# Side-chain replacements in a minibinder for a GAF domain

The target was a bacterial GAF domain-containing protein.

Target sequence: MLSPSSSTFIYSALKNSQTPIDWQQLLPAIISAFDCSTGTIHVLDKKTNLLMLQAHQGIPPFLLPKMSAIPIGKGMAGIAAERREPVEMCNLQTDESGVARPAAKETRVEGSIAVPLLLEGELYGVLGIAKPVPYDFTEEETKDLMQIGEEMSRRIRATYA

Starting binder: RISVRLPPDVLEVMEEVGLEETGSASEAVRDMVEFLMFLGLDPGDPDFELTREDFRRLARFLQ

Backbone model:
Amino acid sequence: MLSPSSSTFIYSALKNSQTPIDWQQLLPAIISAFDCSTGTIHVLDKKTNLLMLQAHQGIPPFLLPKMSAIPIGKGMAGIAAERREPVEMCNLQTDESGVARPAAKETRVEGSIAVPLLLEGELYGVLGIAKPVPYDFTEEETKDLMQIGEEMSRRIRATYA
Amino acid sequence: RISVRLPPDVLEVMEEVGLEETGSASEAVRDMVEFLMFLGLDPGDPDFELTREDFRRLARFLQ
């Protein structure tokens, strides 16, 4: 479970419908709350069906153009969106294609997770966070991330009105 | 099995960034692949490319 102070700040920002959400300000708070150093927020563009980058931390600037629009099904973010469930690097090995991808379990260099932003079964985007050490996110951490993602989805859906 | 699109002279680039030992170079490549996959990129995708310079920049960034 998130610490009380981290939980309060994140949820207060998400629940404050009086101001537009600032994804670039929110992302560092989420990264810090989960003891991570890197993160991304992609929002689904329903017209193109692409995940569009809205916020990032810890990414070399030259990569930003390459990751600004992510197809569903590609990379951790695209796979989390496609499966509509959390994905860690080791989970990529079990994709439905039957082709073995390296599960970096024994050779992993970092810990990372991508969670879909879901609300009422609909996809609104993907939240990714990572740290530079091998790490398996716990069920509680994953549940907390999915709950944050639900609140993020409420804010994204409200912009469609 | 690992299907990735890397610059032609991977070992030469590794030497340029100070990773002359085979074990260090292998770990660096693995780190880059994991990082790219996390970012929503797929290094095995035919449409994905890194220039030699971008590959060097990434290698240094992850050190």

Every structure and binding effect described here was predicted by computation, not measured.

## F35L, L41I, E49D, L58F

Binder F35, in helix 2, lay against target P60. Binder loop residue L41 met target K66 and M67, E49 made a backbone hydrogen bond to K66, and L58, in helix 3, grazed P60, F62 and L63. Given these replacements, the model expected diminished binding. The binder shifted, and although I41 and F58 gained hydrophobic contacts, L35 lost P60. Giving up that aromatic ring may have outweighed the gains.

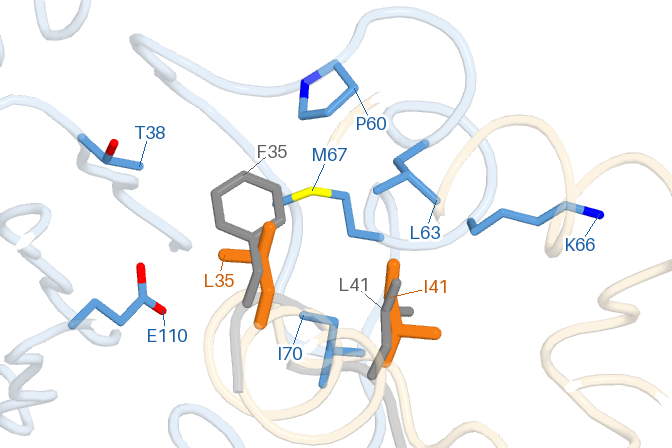
L41I and F35L near target P60, L63, K66 and M67, with old side chains gray, new ones orange and target residues blue. Only one of the repeated predictions is pictured each time, with dashes for its possible hydrogen bonds; only those that persist from model to model count as bonds in the text.

## E34W, L36M, L39Q, L41V

In binder helix 2, E34 hydrogen-bonded to the backbone of target V109 and E110, L36 touched L63, and L39 touched I59 and M67. Binder L41 adjoined K66 and M67. The model suggested that this variant left affinity lower than before. No reliable complex emerged, so the cause was uncertain, though polar glutamine probably suited the hydrophobic I59/M67 patch poorly.

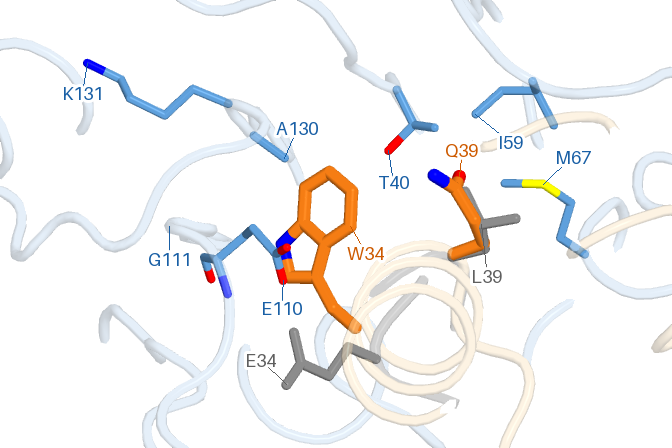
E34W and L39Q near target I59, M67 and E110.

## R1F, L41D, D45Y, F48G

Among these binder loop residues, R1 had no stable partner, L41 met target K66 and M67, D45 formed a salt bridge with K74, and F48 brushed K66. The variant was predicted to be a far poorer binder than the incumbent. It could not be placed with confidence. Putting a charge beside methionine, removing the salt bridge and loosening the loop with glycine were all plausible costs.

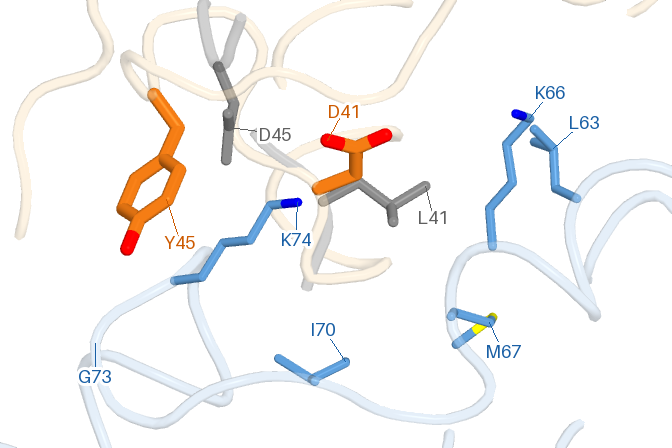
L41D and D45Y near target K66, M67 and K74.

## I2L, F35K, F38N, L39S

Binder I2 had no lasting contact, F35 met target P60, and L39 met I59 and M67. Binder F38 sat in a pocket lined by target M76 and strand residues T38, S112 and G128–A130. With these replacements, the model expected greatly diminished binding. The binding mode became uncertain, probably because much of the hydrophobic face of helix 2 had turned polar.

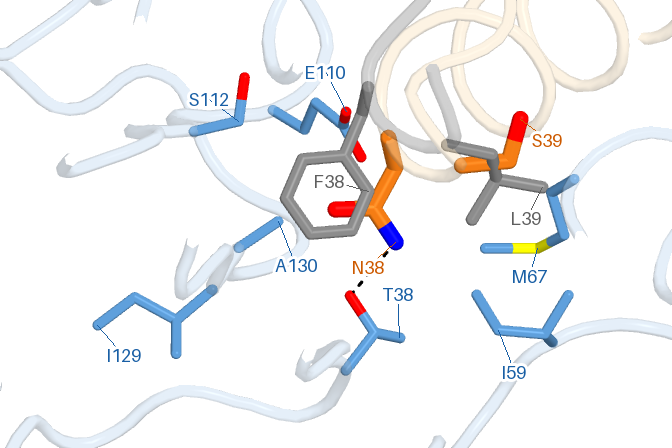
F38N and L39S near target T38, I59, M67 and I129.

## L41K, D45N

Binder L41 rested against target K66 and M67, and D45 paired with K74. The model suggested that this pair of replacements lowered affinity. It found no dependable placement. Both changes made the loop more positive beside target lysines, a likely mismatch.

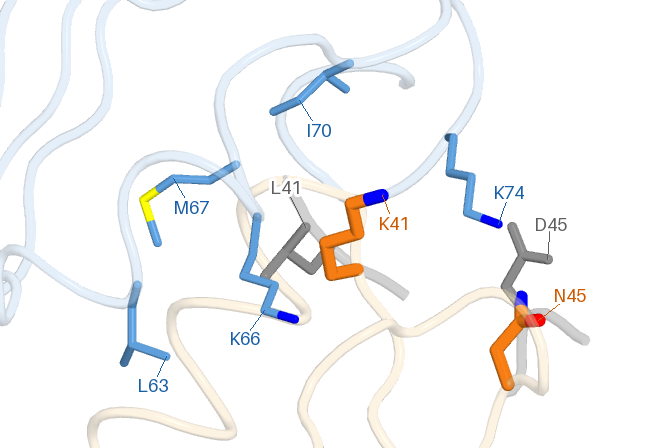
L41K and D45N near target K66, M67 and K74.

## R30E, E34R, M37A, E49R

In helix 2, binder R30 touched target T107, E34 bonded to the V109/E110 backbone despite the nearby negative charge of E110, and M37 touched M89 and bonded backbone-to-backbone with M76. Binder E49 bonded to K66. This variant was predicted to be on par with the incumbent, which stayed. In a shifted pose, R34 reached target V109, V133 and P134, while the bonds to M76 and K66 disappeared. Relief of charge repulsion may have offset those losses.

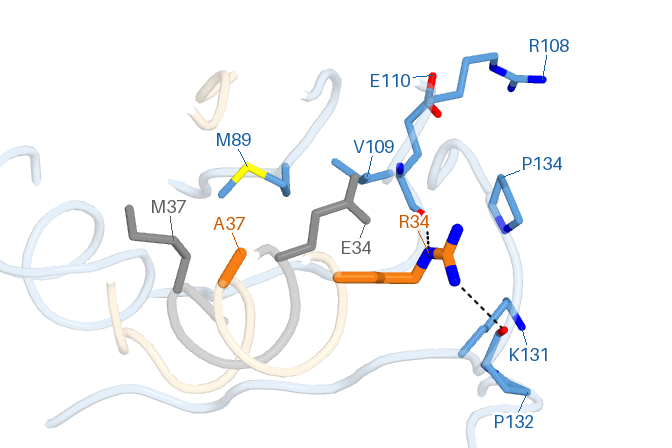
E34R and M37A near target M89, V109, E110 and P134.

## D31F, F38T

Binder D31, in helix 2, lay against target V109 and near the like-charged E110, while F38 occupied the pocket. Given these replacements, the model expected diminished binding. The pose moved and F31 kept V109, but the new threonine only skimmed the pocket lining, apparently too short to fill it.

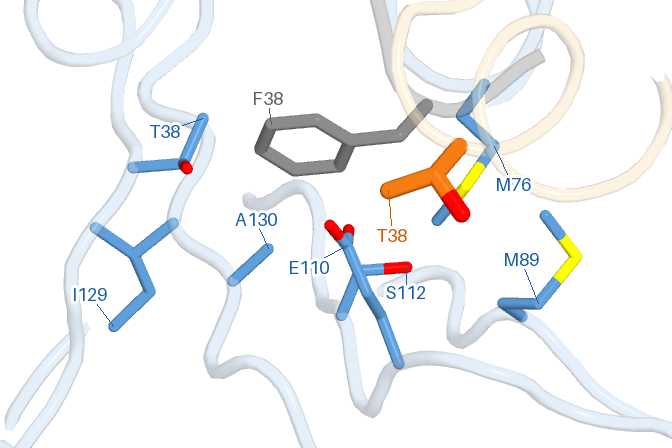
F38T near target M76, S112 and A130.

## E34L, L36I, L50V, R57F

Binder E34 bonded to the target V109/E110 backbone, L36 touched L63, loop residue L50 touched K66, and R57, in helix 3, touched F62. The model suggested that these replacements left affinity much lower than before. No trustworthy complex remained to explain why, although a leucine side chain at 34 could form no hydrogen bonds.

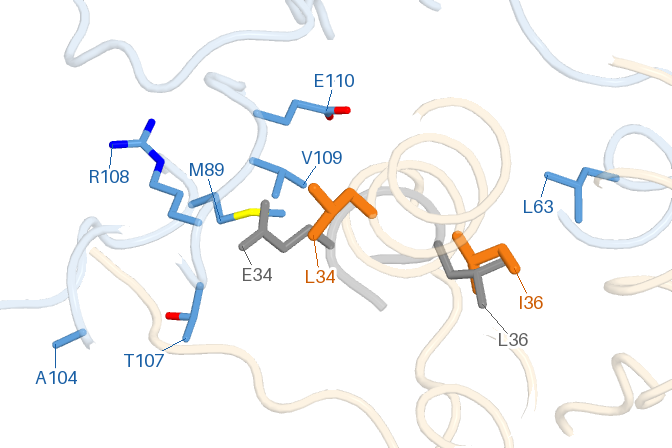
E34L and L36I near target L63, V109 and E110.

## L41T, D54V

Binder L41 met target K66 and M67, and D54, in helix 3, met F62. This variant was predicted to bind far more poorly than the incumbent. Its position on the target was unresolved. Threonine offered less hydrophobic surface, and valine removed an acid near K66; either might have mattered.

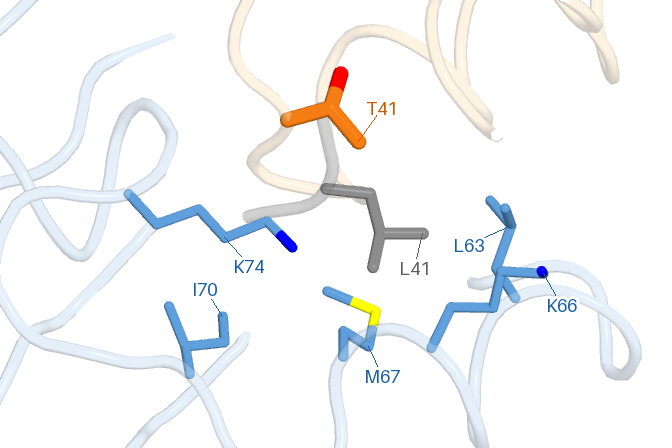
L41T near target L63, K66 and M67.

## R1H, L50Y

Binder R1, at the N-terminus, had no stable partner, and L50 lay against target K66. With these replacements, the model expected improved binding, and the variant became the incumbent. H1 only grazed target R83, and Y50 only grazed L63, so their contacts explained little. The binder had shifted, however, bringing its I2 against target I79, which may have helped.

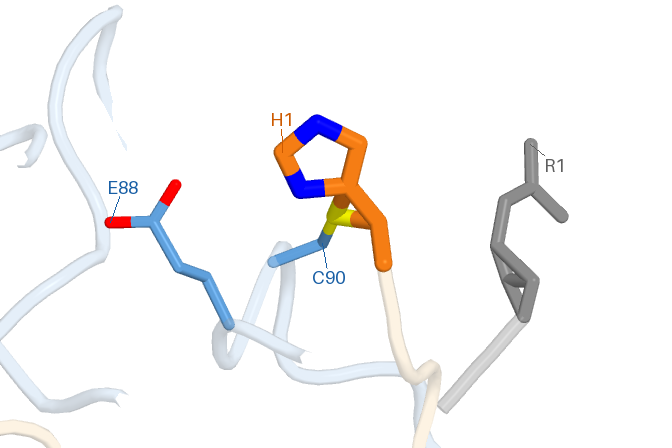
R1H near target E88 and C90, with the old binder laid onto the new pose.

## L11Q, E15P, F38W, L39N

In binder helix 1, L11 brushed target T94 and E15 had no regular partner. Binder F38 filled the pocket, and L39 met I59 and M67. The model suggested that this variant left affinity much lower than before. No convincing arrangement was found. Proline could have disrupted helix 1, tryptophan crowded the pocket, or asparagine clashed chemically with its hydrophobic neighbours.

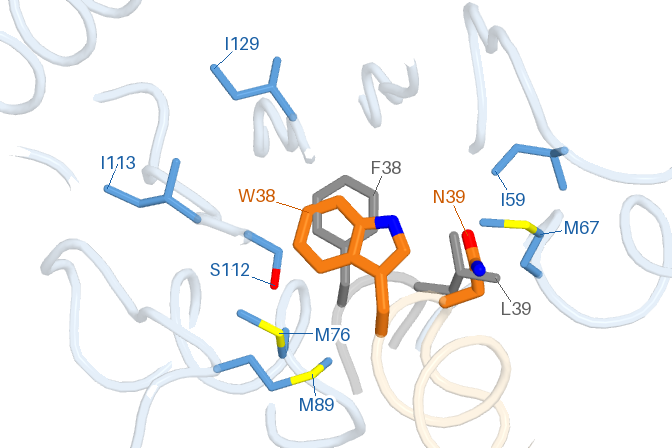
F38W and L39N near target I59, M67, M76 and I129.

## S24H, R30E, V33T, L39A

Binder loop residue S24 made no stable contact. In helix 2, R30 now touched target L92, V33 grazed it, and L39 met I59 and M67. The variant was judged likely a better binder than the incumbent, and replaced it. H24 stayed unengaged, E30 reached L92 and T107, T33 settled against L92, and A39 kept only M67. Binder F38 added target G39. A small nonpolar residue at 39 perhaps let the helix seat better, but no replacement could be credited alone.

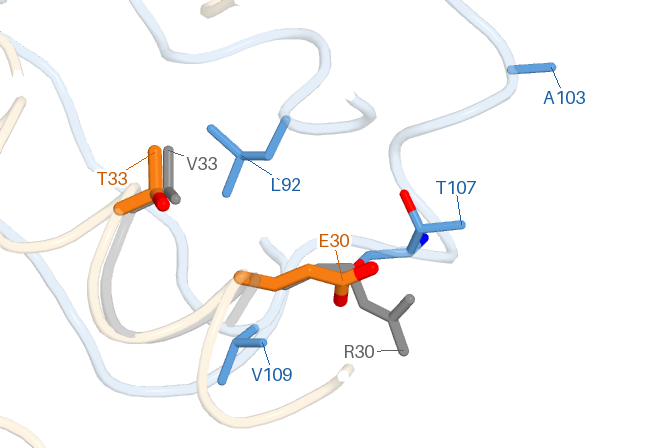
R30E and V33T near target L92 and T107.

## H1F, E27K, E30D, F38H

Binder H1 lay against target E88 and C90. In helix 2, E27 brushed V109, E30 touched L92 and T107, and F38 filled the pocket. Given these replacements, the model expected greatly diminished binding. F1 kept its partners and K27 met V109, but the shorter D30 lost L92. H38 hydrogen-bonded to target T38 while losing G39 and M76, suggesting that a polar bond was a poor exchange for hydrophobic fit.

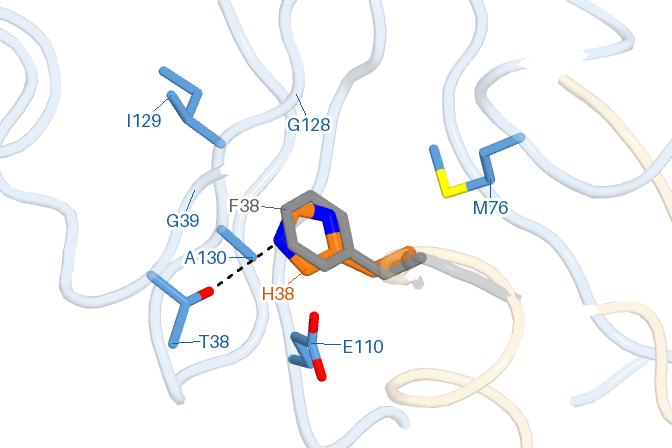
F38H near target T38, G39, M76 and I129.

## F38L, L58I

Binder F38 occupied the pocket, and L58 grazed target P60, F62 and L63. The model suggested that these replacements lowered affinity sharply. I58 pressed against F62 and L63, but L38 retained only target T38, G128 and A130. Hydrophobicity alone seemed insufficient without the ring's size and shape.

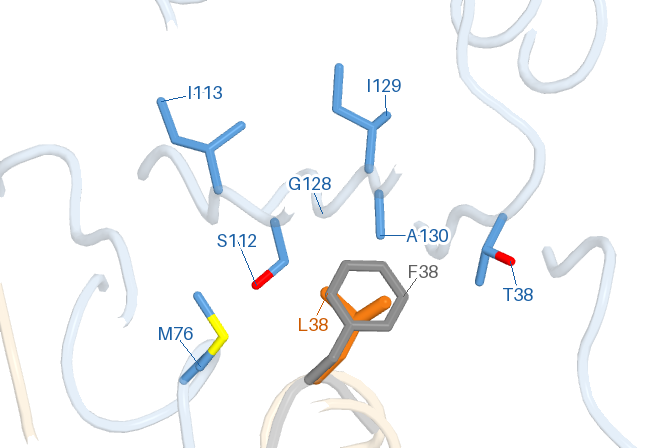
F38L near target T38, M76, G128 and A130.

## D31P, F38Y, D45N, L58F

Binder D31 touched target V109 near E110, F38 filled the pocket, D45 now only brushed K74, and L58 grazed P60, F62 and L63. This variant was predicted to be a far poorer binder than the incumbent. P31 and N45 kept similar contacts, and F58 made firmer ones. Y38 hydrogen-bonded to target T40 and G128 but lost M76, S112, I129 and A130. Its hydroxyl may have displaced the ring, and proline may have strained helix 2.

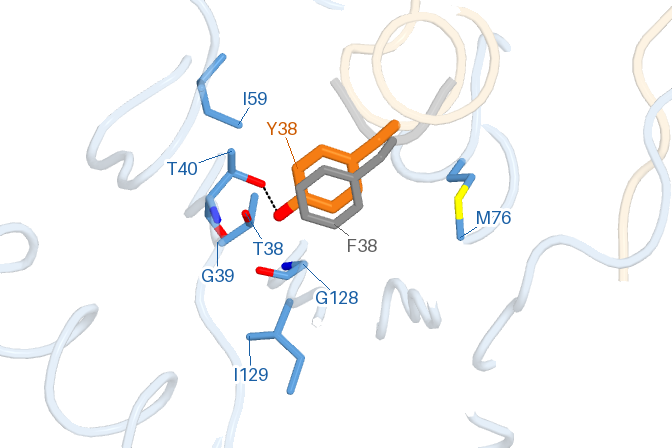
F38Y near target T40, M76, G128 and I129.

## R5V, L19R, D31A, E34R

Binder loop residue R5 engaged target D95 and E96, while L19, in helix 1, had no stable partner. Binder D31 touched V109 and E34 bonded to the V109/E110 backbone, both near the charge of E110. With these replacements, the model expected essentially unaltered binding, and the incumbent stayed. V5 met target Q93, R19 remained free, A31 met T107, and R34 bonded to the C90 backbone. Reduced repulsion may have balanced the lost hydrogen bonds.

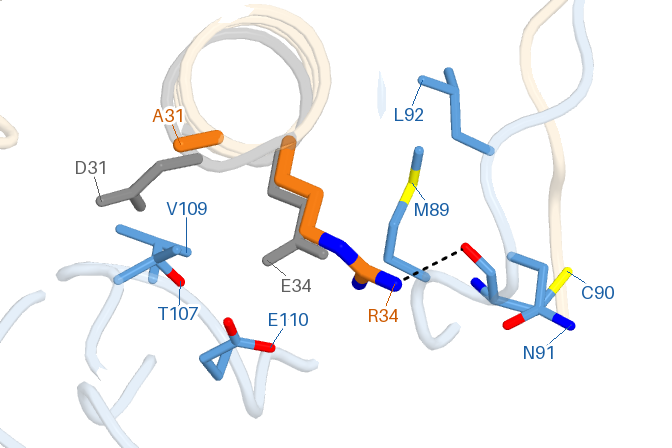
E34R and D31A near target M89, C90, T107 and E110.

## L11R, E34R, Y50F, D54E

Binder L11 grazed target T94, E34 still sat near E110, Y50 had no lasting contact, and D54 touched F62 and formed a salt bridge with K66. The model suggested that this variant left affinity higher than before, making it the incumbent. R11 was unengaged, and R34 bonded to the target C90 backbone beside N91 and L92. F50 nestled against F62, L63 and K66, while E54 kept the salt bridge and also lay along K66. Since E34R had appeared in both neutral variants, closer coverage of this target helix was a plausible contributor.

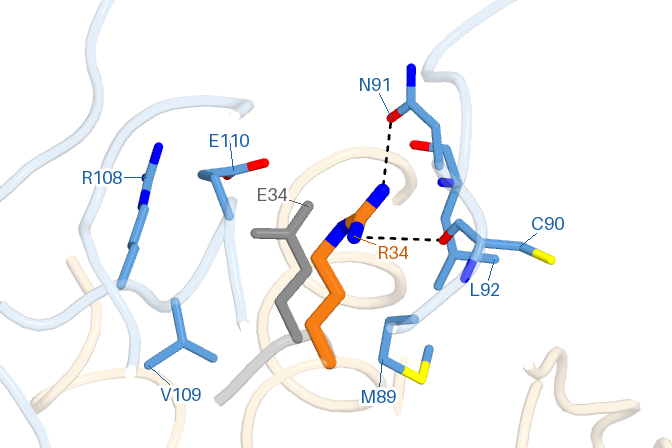
E34R near target C90, N91, L92 and E110.

## D31N, R57Q, F61W, L62A

Binder D31 now formed salt bridges with target R101 and R108. In helix 3, R57 touched target F62, F61 met P60 and T107, and L62 met T107 and R108. The variant was predicted to bind far more poorly than the incumbent. Q57 kept its contact, but N31 lost the salt bridges, W61 lay against G58–P60, and A62 made no stable contact. Releasing the target's R101–R108 stretch probably accounted for the decline.

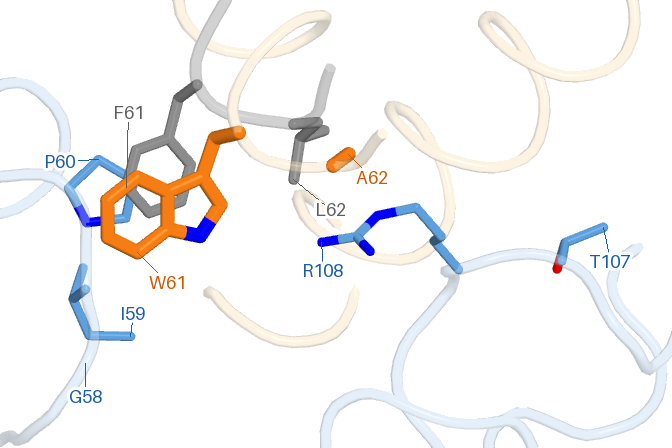
F61W and L62A near target P60, T107 and R108.

## The final design

The best design carried R1H, L11R, S24H, R30E, V33T, E34R, L39A, L50F and D54E. It was predicted to bind far better than the starting binder, with a confidently modelled interface.

Final binder: HISVRLPPDVREVMEEVGLEETGHASEAVEDMTRFLMFAGLDPGDPDFEFTREEFRRLARFLQ

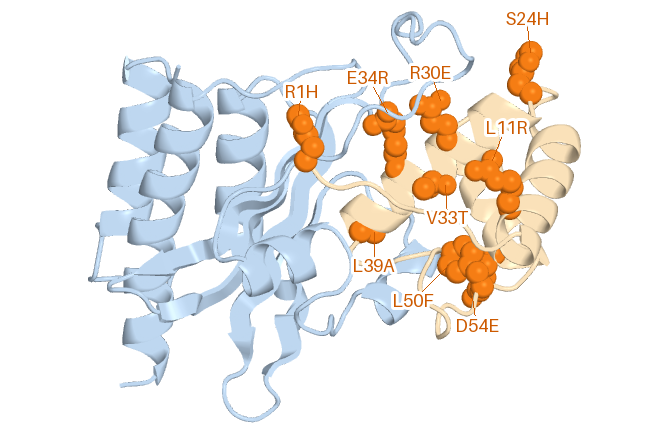
The final complex, with the target pale blue, the binder pale orange and side chains that differ from the start as orange spheres.

## What the predictions favored

Above all, the predictions favored phenylalanine at binder position 38, in the pocket formed by target T38, G39, M76, S112 and G128–A130. Every variant with a smaller, larger or more polar residue there fared worse, though each carried other replacements too. Around it, the preferred design kept hydrophobic F35 against target P60, M37 against M89 and L41 against L63. Alanine suited binder position 39, whereas polar residues there appeared only in poorer variants.

At the edges, the predictions favored acids facing target bases: binder E30 and D31 at R101, D31 also at R108, D45 at K74 and E54 at K66. Binder R34 supplied a hydrogen bond to the C90 backbone without placing an acid beside E110. Binder F50 covered the target's F62–K66 helix, H1 and I2 lay along E88–C90, and F61 and L62 held the T107/R108 loop.

The changes to avoid were those associated with weaker predicted binding: altering F38, replacing L41, introducing proline into helices, and stripping the acids or hydrophobic side chains that engaged the target's basic residues.